Student: The target is an ERCC4 domain-containing protein.

Target sequence: MDETRHDNAIPTTVLRDTREQRPWTFDGCAVETRDVTLSTADYAVPAACTHDSSSDTYHPRFAVERKSGDDFLTALTWERDRFTSELRRAAEWPQPLAVVVETSWETLLRNRGCMSWRDIHPNQMVGTLSAWTRHYNVAFRFFESRRRAELCAFLLLVRHSLRREQI

Starting binder: HEEKEEDDDSFYEFIENIIDKAIELLALASDGDEDQLDRFIEKFFKFYAQSDSSDDPKSVEEFEAFDQKLDQFLEKKEDKEKKKKKKK

Backbone model:
């Protein structure tokens, strides 16, 4: 505890789930990524995980889930059951699962031209997001660009590393 | 303002505050300043990672400068917004 504040505040490795289709690389953030099997979400720091060597799976107690705008809308509609199962796996985490979306909320509500989602009513989007936030251990953040989403994910992982000192 | 190296919680809390401000700024609508903020965040964490380790008093002064710069970004955003976007 006494000597950890300077060397361990910023992680040097970010674990990245092998199933990530469009992985972040965190260029410019002084970390390297390591592809592993995560039981939940897409990105975690090693200190937040327990490793099950028999299955070679990392089990995070905090992690970041990356979603494109299309991924978010898919989770809201025909992949809702799959996504809510993921949310349930984070139910007992000490911090909410961080879902980081690569499209702004305003763009998702407004944008019919960039996405084939004109059938989704804005009230459905607002209602579902509100219900998820109220009933699950999850926090959603929306960003205008993939790079800003990536930077947010990095910052959340660093912040979690700092709080680890207090446990 | 971190003057006592003995209190590690105070230093980490200061850094965490900088992180929280940066996250809030990243979520705000862009007005053409996005490259400046994004590069500033990258520079801060490169600086922090490189200068590490330890008990370096000049690190505290640089972190305070980063915090002040984040406040300048926030103030600029608030001046432009004037309650028309984010308070609704």
């Amino acid at each position: 505890m006494d000597e950890t504040r300077h060397d361990n505040a910023i992680p040097t490795t970010v674990l990245r789930d092998t199933r990530e289709q469009r992985p972040w690389t965190f260029d410019g953030c002084a970390v390297e990524t390591r592809d592993v099997t995560l039981s939940t979400a897409d990105y975690a720091v090693p200190a937040a995980c327990t490793h099950d060597s028999s299955s070679d799976t990392y089990h995070p107690r905090f992690a970041v889930e990356r979603k494109s705008g299309d991924d978010f809308l898919t989770a809201l509609t025909w992949e809702r059951d799959r996504f809510t199962s993921e949310l349930r796996r984070a139910a007992e985490w000490p911090q909410p699962l961080a879902v980081v979306v690569e499209t702004s909320w305003e763009t998702l509500l407004r944008n019919r031209g960039c996405m084939s989602w004109r059938d989704i009513h804005p009230n459905q989007m607002v209602g579902t997001l509100s219900a998820w936030t109220r009933h699950y251990n999850v926090a959603f953040r929306f960003f205008e660009s993939r790079r800003r989403a990536e930077l947010c994910a990095f910052l959340l992982l660093v912040r979690h590393s700092l709080r680890r000192e207090q446990i | 303002h971190e003057e006592k190296e003995e209190d590690d919680d105070s230093f980490y809390e200061f850094i965490e505050n900088i992180i929280d401000k940066a996250i809030e700024l990243l979520a705000l609508a862009s007005d053409g300043d996005e490259d400046q903020l994004d590069r500033f965040i990258e520079k801060f964490f490169k600086f922090y990672a490189q200068s590490d380790s330890s008990d370096d008093p000049k690190s505290v002064e640089e972190f305070e400068a980063f915090d002040q710069k984040l406040d300048q970004f926030l103030e600029k955003k608030e001046d432009k917004e004037k309650k028309k976007k984010k308070k609704k």

Tutor: All structures and binding changes here are computed predictions, unconfirmed by measurement.

Student: Would swapping the binder's Tyr12 to Arg, Ile15 to Phe and Leu26 to Tyr give me a better binder?

Tutor: No, it is predicted to be far worse. Arg12 trades packing on target Ala9 and Leu162 for a salt bridge to target Glu165, while Phe15 adds target Ile10. Tyr26 reaches target Leu155 but loses Leu151 and the backbone hydrogen bond to Arg148. Its ring may fit poorly there, though any of the swaps could be responsible.

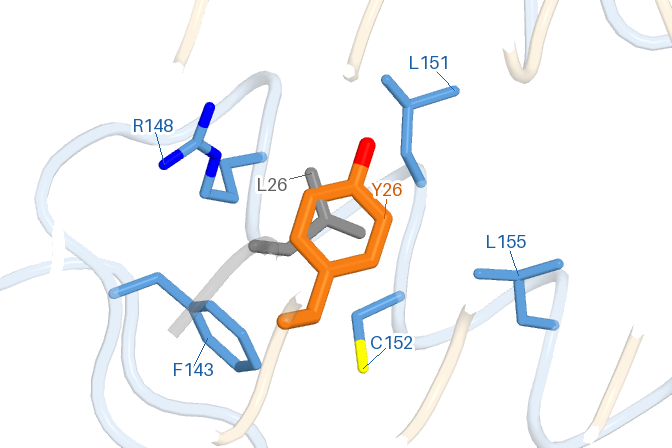
Binder Leu26 to Tyr, with the old side chain gray, the new one orange, and target Phe143, Arg148, Leu151, Cys152 and Leu155 blue. In every panel, a dashed line is a polar contact in that particular model; a bond that most other predictions lack is treated as absent in the text.

Student: What does Asp52 to Pro do to binding?

Tutor: It enhances predicted binding, making this the best design so far. Asp52, in a binder loop, only grazes target His6, and proline has no lasting contact. Elsewhere, binder Ala22, Ile23 and Phe45 gain packing on target Leu155, Cys152 and Cys29, respectively. Proline may help indirectly by stiffening the loop.

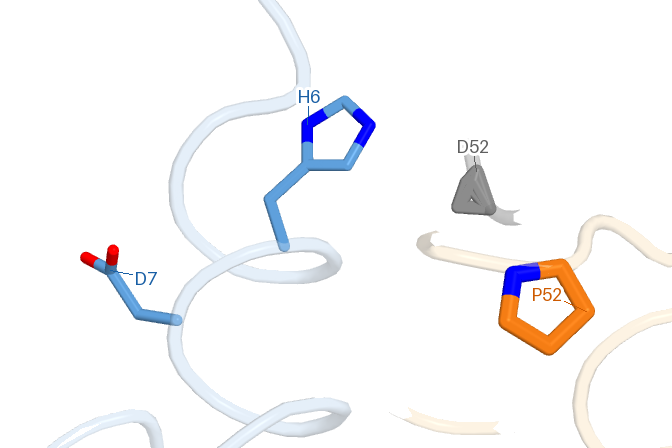
Binder Asp52 to Pro, near target His6 and Asp7.

Student: How does Ile15 to Ala rank against that Pro52 design?

Tutor: Far below it in the predictions. Ile15, in the binder's first helix, rests against target Leu162, which alanine hardly reaches. This lone swap suggests that the position needs a sizeable hydrophobic side chain.

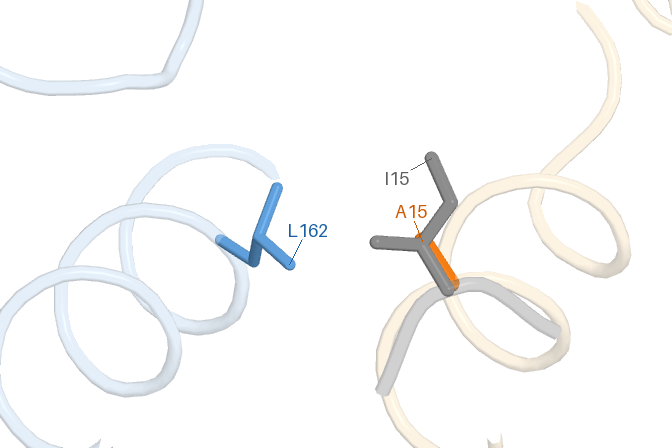
Binder Ile15 to Ala, beside target Leu162.

Student: Would ordering Leu25 to Asn get me a better binder?

Tutor: No, expect a much worse one. Leu25 only brushes target Arg148 and asparagine makes no stable contact, so direct contacts explain little. Binder Asp38 does lose its salt bridge to that arginine. Perhaps asparagine, polar and a poor helix former, unsettles the first helix.

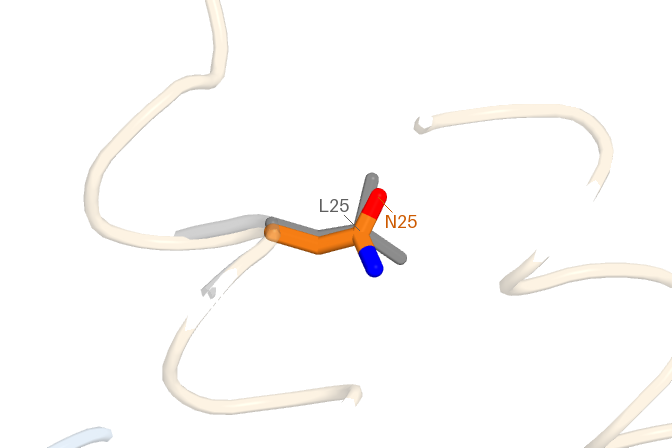
Binder Leu25 to Asn, with no target residue close enough to show.

Student: Summarise the effect of Asp9 to Glu, Leu26 to Ile and Phe45 to Tyr.

Tutor: Predicted binding is reduced. Glu9 gains a salt bridge to target Arg163, and Ile26 keeps leucine's packing partners. In the binder's second helix, Tyr45 hydrogen-bonds to the backbone of target Pro11 and reaches Ala30 and Val31, but leaves Leu155. The new polar bonds may not repay lost hydrophobic packing, though no swap is isolated.

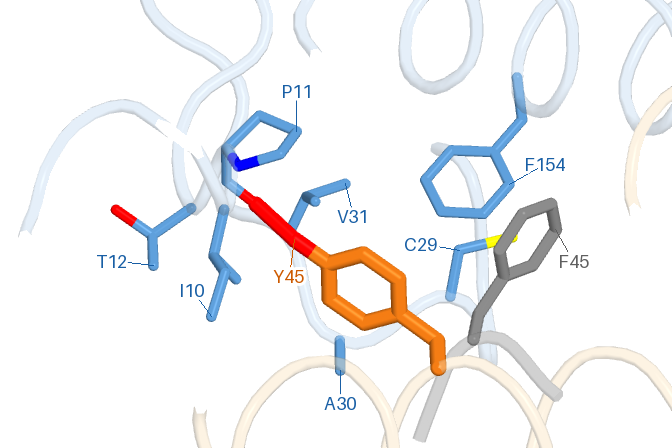
Binder Phe45 to Tyr, among target residues including Pro11, Cys29, Ala30, Val31 and Phe154.

Student: Where does Glu13 to Lys rank?

Tutor: About level with the best design so far in predicted binding, and it isn't kept. Neither side chain at this first-helix position holds onto the target, which probably explains why reversing the charge matters little.

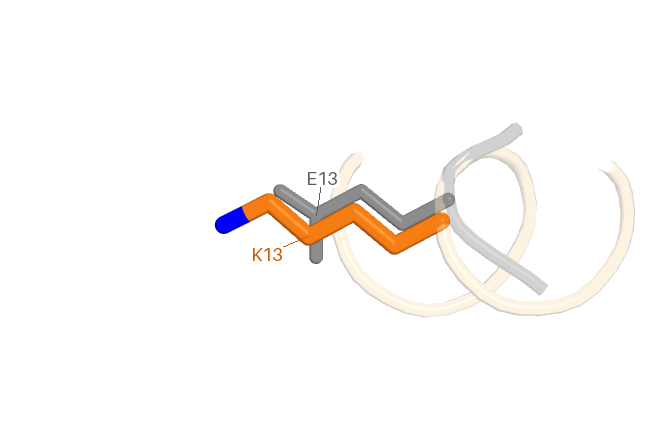
Binder Glu13 to Lys, with no target residue near enough to draw.

Student: Would Ile23 to Tyr, Asp31 to Gly and Phe45 to Met improve on what I have?

Tutor: No, this variant is modelled as far worse, and the binder shifts on the target. Tyr23 hydrogen-bonds to target Arg141 but loses Leu155. Met45 also leaves target Leu155, picking up Leu151. Loop position 31 has no firm contact either way. Uncovering that hydrophobic patch from both helices is a plausible cause.

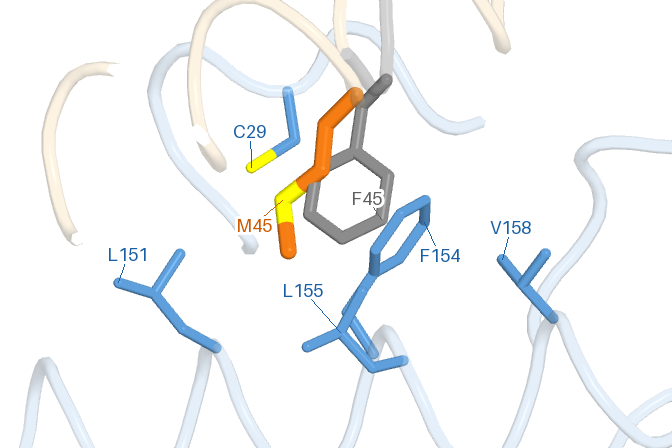
Binder Phe45 to Met, with target Cys29, Leu151, Phe154, Leu155 and Val158.

Student: What happens to binding with Glu2 to Thr, Glu16 to Ile and Ala49 to Lys?

Tutor: It is predicted to improve, and this variant becomes the best design so far. In the first helix, Glu16 lies against target Arg159 and Arg163, whereas Ile16 lies against target Leu162 and Arg163. Binder loop residues Thr2 and Lys49 make no lasting contact, while Ile41 gains target Leu155 and Pro52 gains target Ile10. Pairing isoleucine with leucine makes chemical sense, but the credit belongs to the swaps as a group.

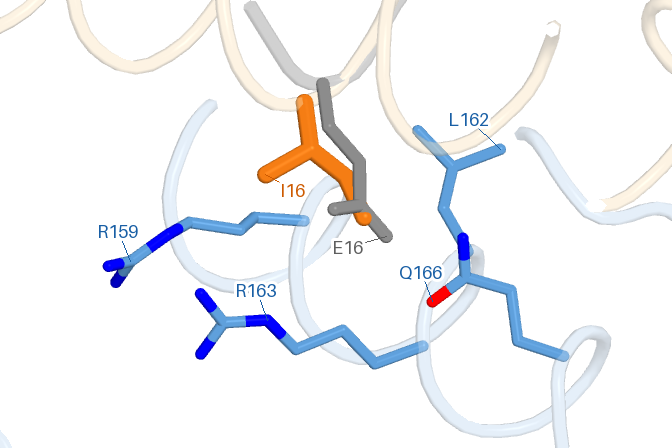
Binder Glu16 to Ile, facing target Arg159, Leu162, Arg163 and Gln166.

Student: Against that new design, how does Tyr12 to Arg with Glu42 to Phe and Lys69 to Gln rank?

Tutor: Below it, by prediction. Arg12 keeps target Leu162 but loses the tyrosine's packing on target Glu165 and Gln166. Phe42, in the second helix, cannot form glutamate's salt bridge to target Arg147. Either loss could matter, while binder position 69 stays off the interface.

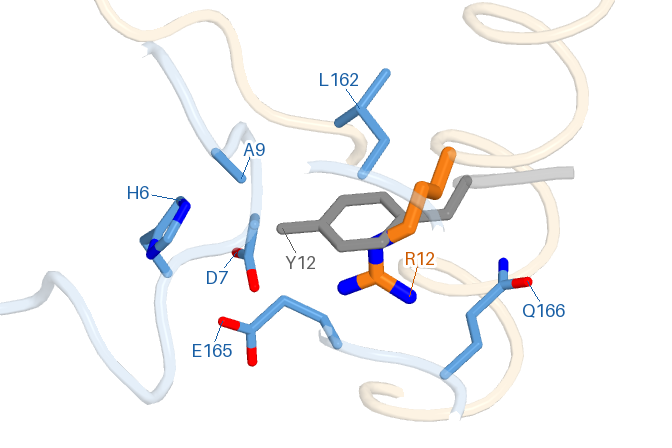
Binder Tyr12 to Arg, near target residues including Leu162, Glu165 and Gln166.

Student: Would Glu42 to Phe with Asp79 to Glu and Lys87 to Ala give me a better binder?

Tutor: No, a worse one is predicted. Phe42 touches target Gly28 and Arg147, but the salt bridge is gone again. The other swaps sit in the third helix without stable target contacts. Both Phe42 variants hint that a negative charge is useful here, although neither tests it alone.

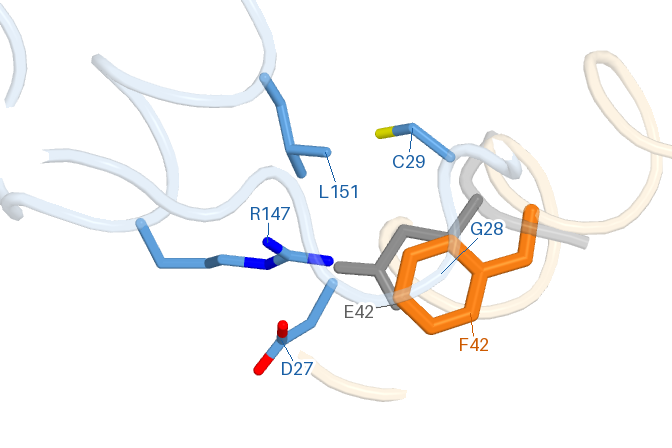
Binder Glu42 to Phe, near target residues including Gly28, Arg147 and Leu151.

Student: Summarise the consequence of Glu13 to Gln, Ile23 to Pro and Leu26 to His.

Tutor: Predicted binding falls sharply. The binder cannot be placed reliably, so its new contacts are unknown. Previously, Ile23 and Leu26 cover target Phe143, Leu151, Cys152, Leu155 and Leu156. Proline probably disrupts the first helix, and histidine may be too polar for that surface.

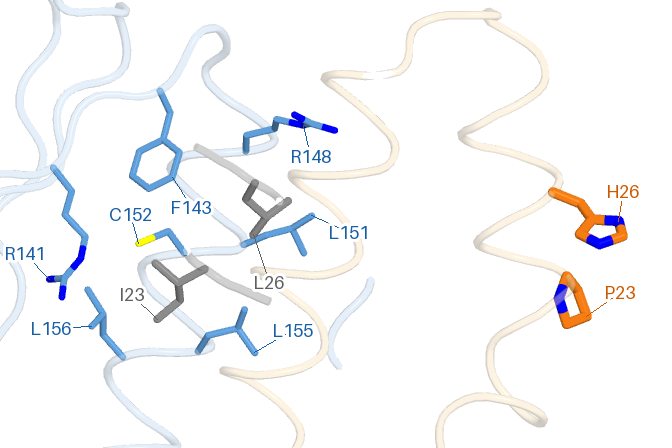
Binder Leu26 to His and Ile23 to Pro, overlaid on the earlier design's pose near target Phe143, Arg148, Cys152 and Leu155.

Student: How should I rank Asp20 to Ala, Leu26 to Tyr and Ile41 to Met?

Tutor: Far below the best design so far, with no trustworthy bound arrangement predicted. Before the swaps, Asp20 pairs with target Arg159, Leu26 nestles by target Phe143, and Ile41 meets target Leu155. Alanine removes the charge and tyrosine may crowd its site, but these explanations remain inferences.

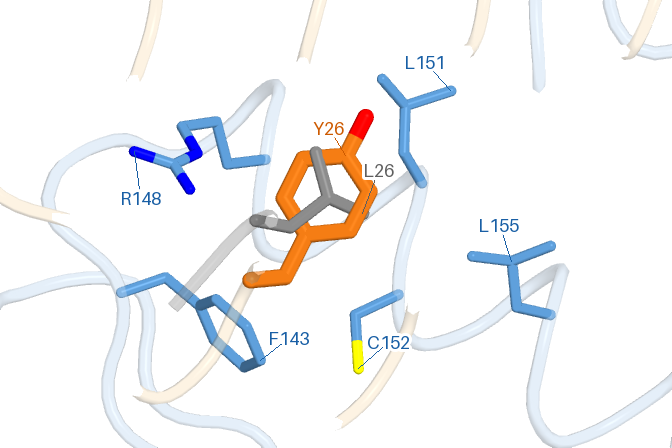
Binder Leu26 to Tyr, with target Phe143, Arg148, Leu151, Cys152 and Leu155.

Student: Would Asp38 to Glu give me a better binder?

Tutor: No, it is expected to bind worse. This second-helix residue still touches target Leu151, but its salt bridge moves from target Arg148 to Arg147, already the partner of binder Glu42. Length seems to matter as well as charge.

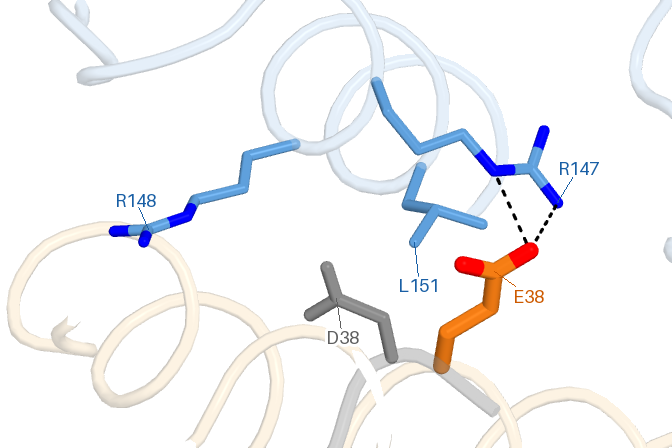
Binder Asp38 to Glu, beside target Arg147, Arg148 and Leu151.

Student: What does Phe66 to Ile mean for binding?

Tutor: Computed binding is reduced. Neither residue at this third-helix position engages the target, so direct contacts don't explain it. Binder Ile41 loses target Leu155, so perhaps the phenylalanine supports the binding helices from behind.

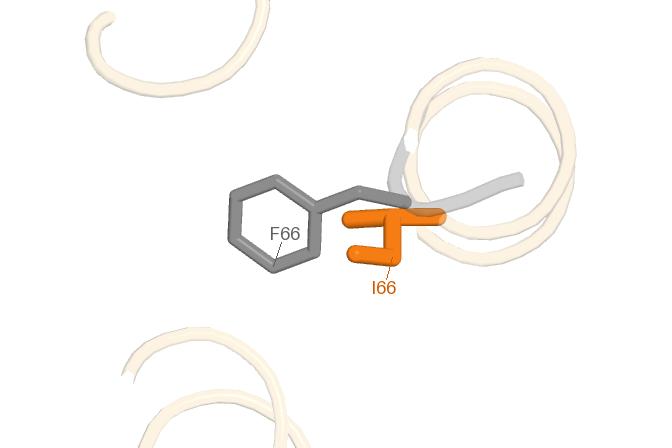
Binder Phe66 to Ile, with no target residue close enough to appear.

Student: How does Ala29 to Pro rank?

Tutor: Roughly level with the best design so far in the predictions, so alanine stays. Both residues merely skim target Glu144, and this binder loop appears to tolerate proline.

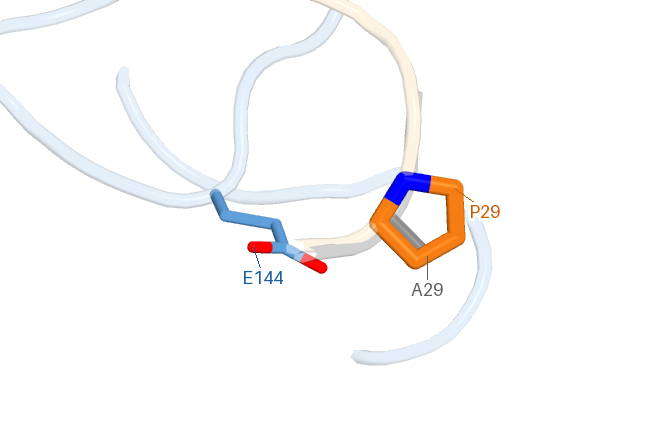
Binder Ala29 to Pro, beside target Glu144.

Student: Which design is best overall?

Tutor: The one carrying Asp52 to Pro, Glu2 to Thr, Glu16 to Ile and Ala49 to Lys. It is predicted to bind far better than the start, with a confidently modelled interface.

Its sequence is: HTEKEEDDDSFYEFIINIIDKAIELLALASDGDEDQLDRFIEKFFKFYKQSPSSDDPKSVEEFEAFDQKLDQFLEKKEDKEKKKKKKK

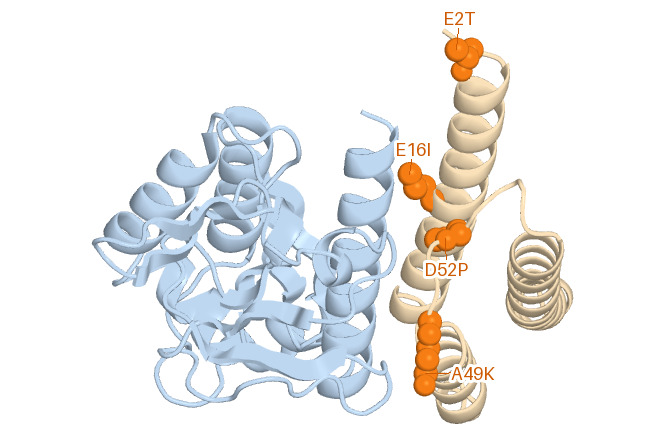
The final complex, with the target pale blue, the binder pale orange and side chains that differ from the start as orange spheres.

Student: What does this target want from a binder?

Tutor: The predictions favor hydrophobic cover along the target helix from Leu151 to Leu162. The binder's first helix supplies aliphatic Ile15, Ile16, Ile19, Ile23 and Leu26, plus aromatic Tyr12, and its second adds Ile41 and Phe45. Around these, the predictions favor acids facing arginines: binder Asp20, Asp38 and Glu42 pair with target Arg159, Arg148 and Arg147, respectively.

They also favor binder Pro52, Leu25 and Phe66, probably for structural support. They argue against shrinking Ile15 or lengthening Asp38. Less certainly, because those swaps come in groups, they argue against arginine at 12, rings at 23, 26 or 42, and replacing Phe45.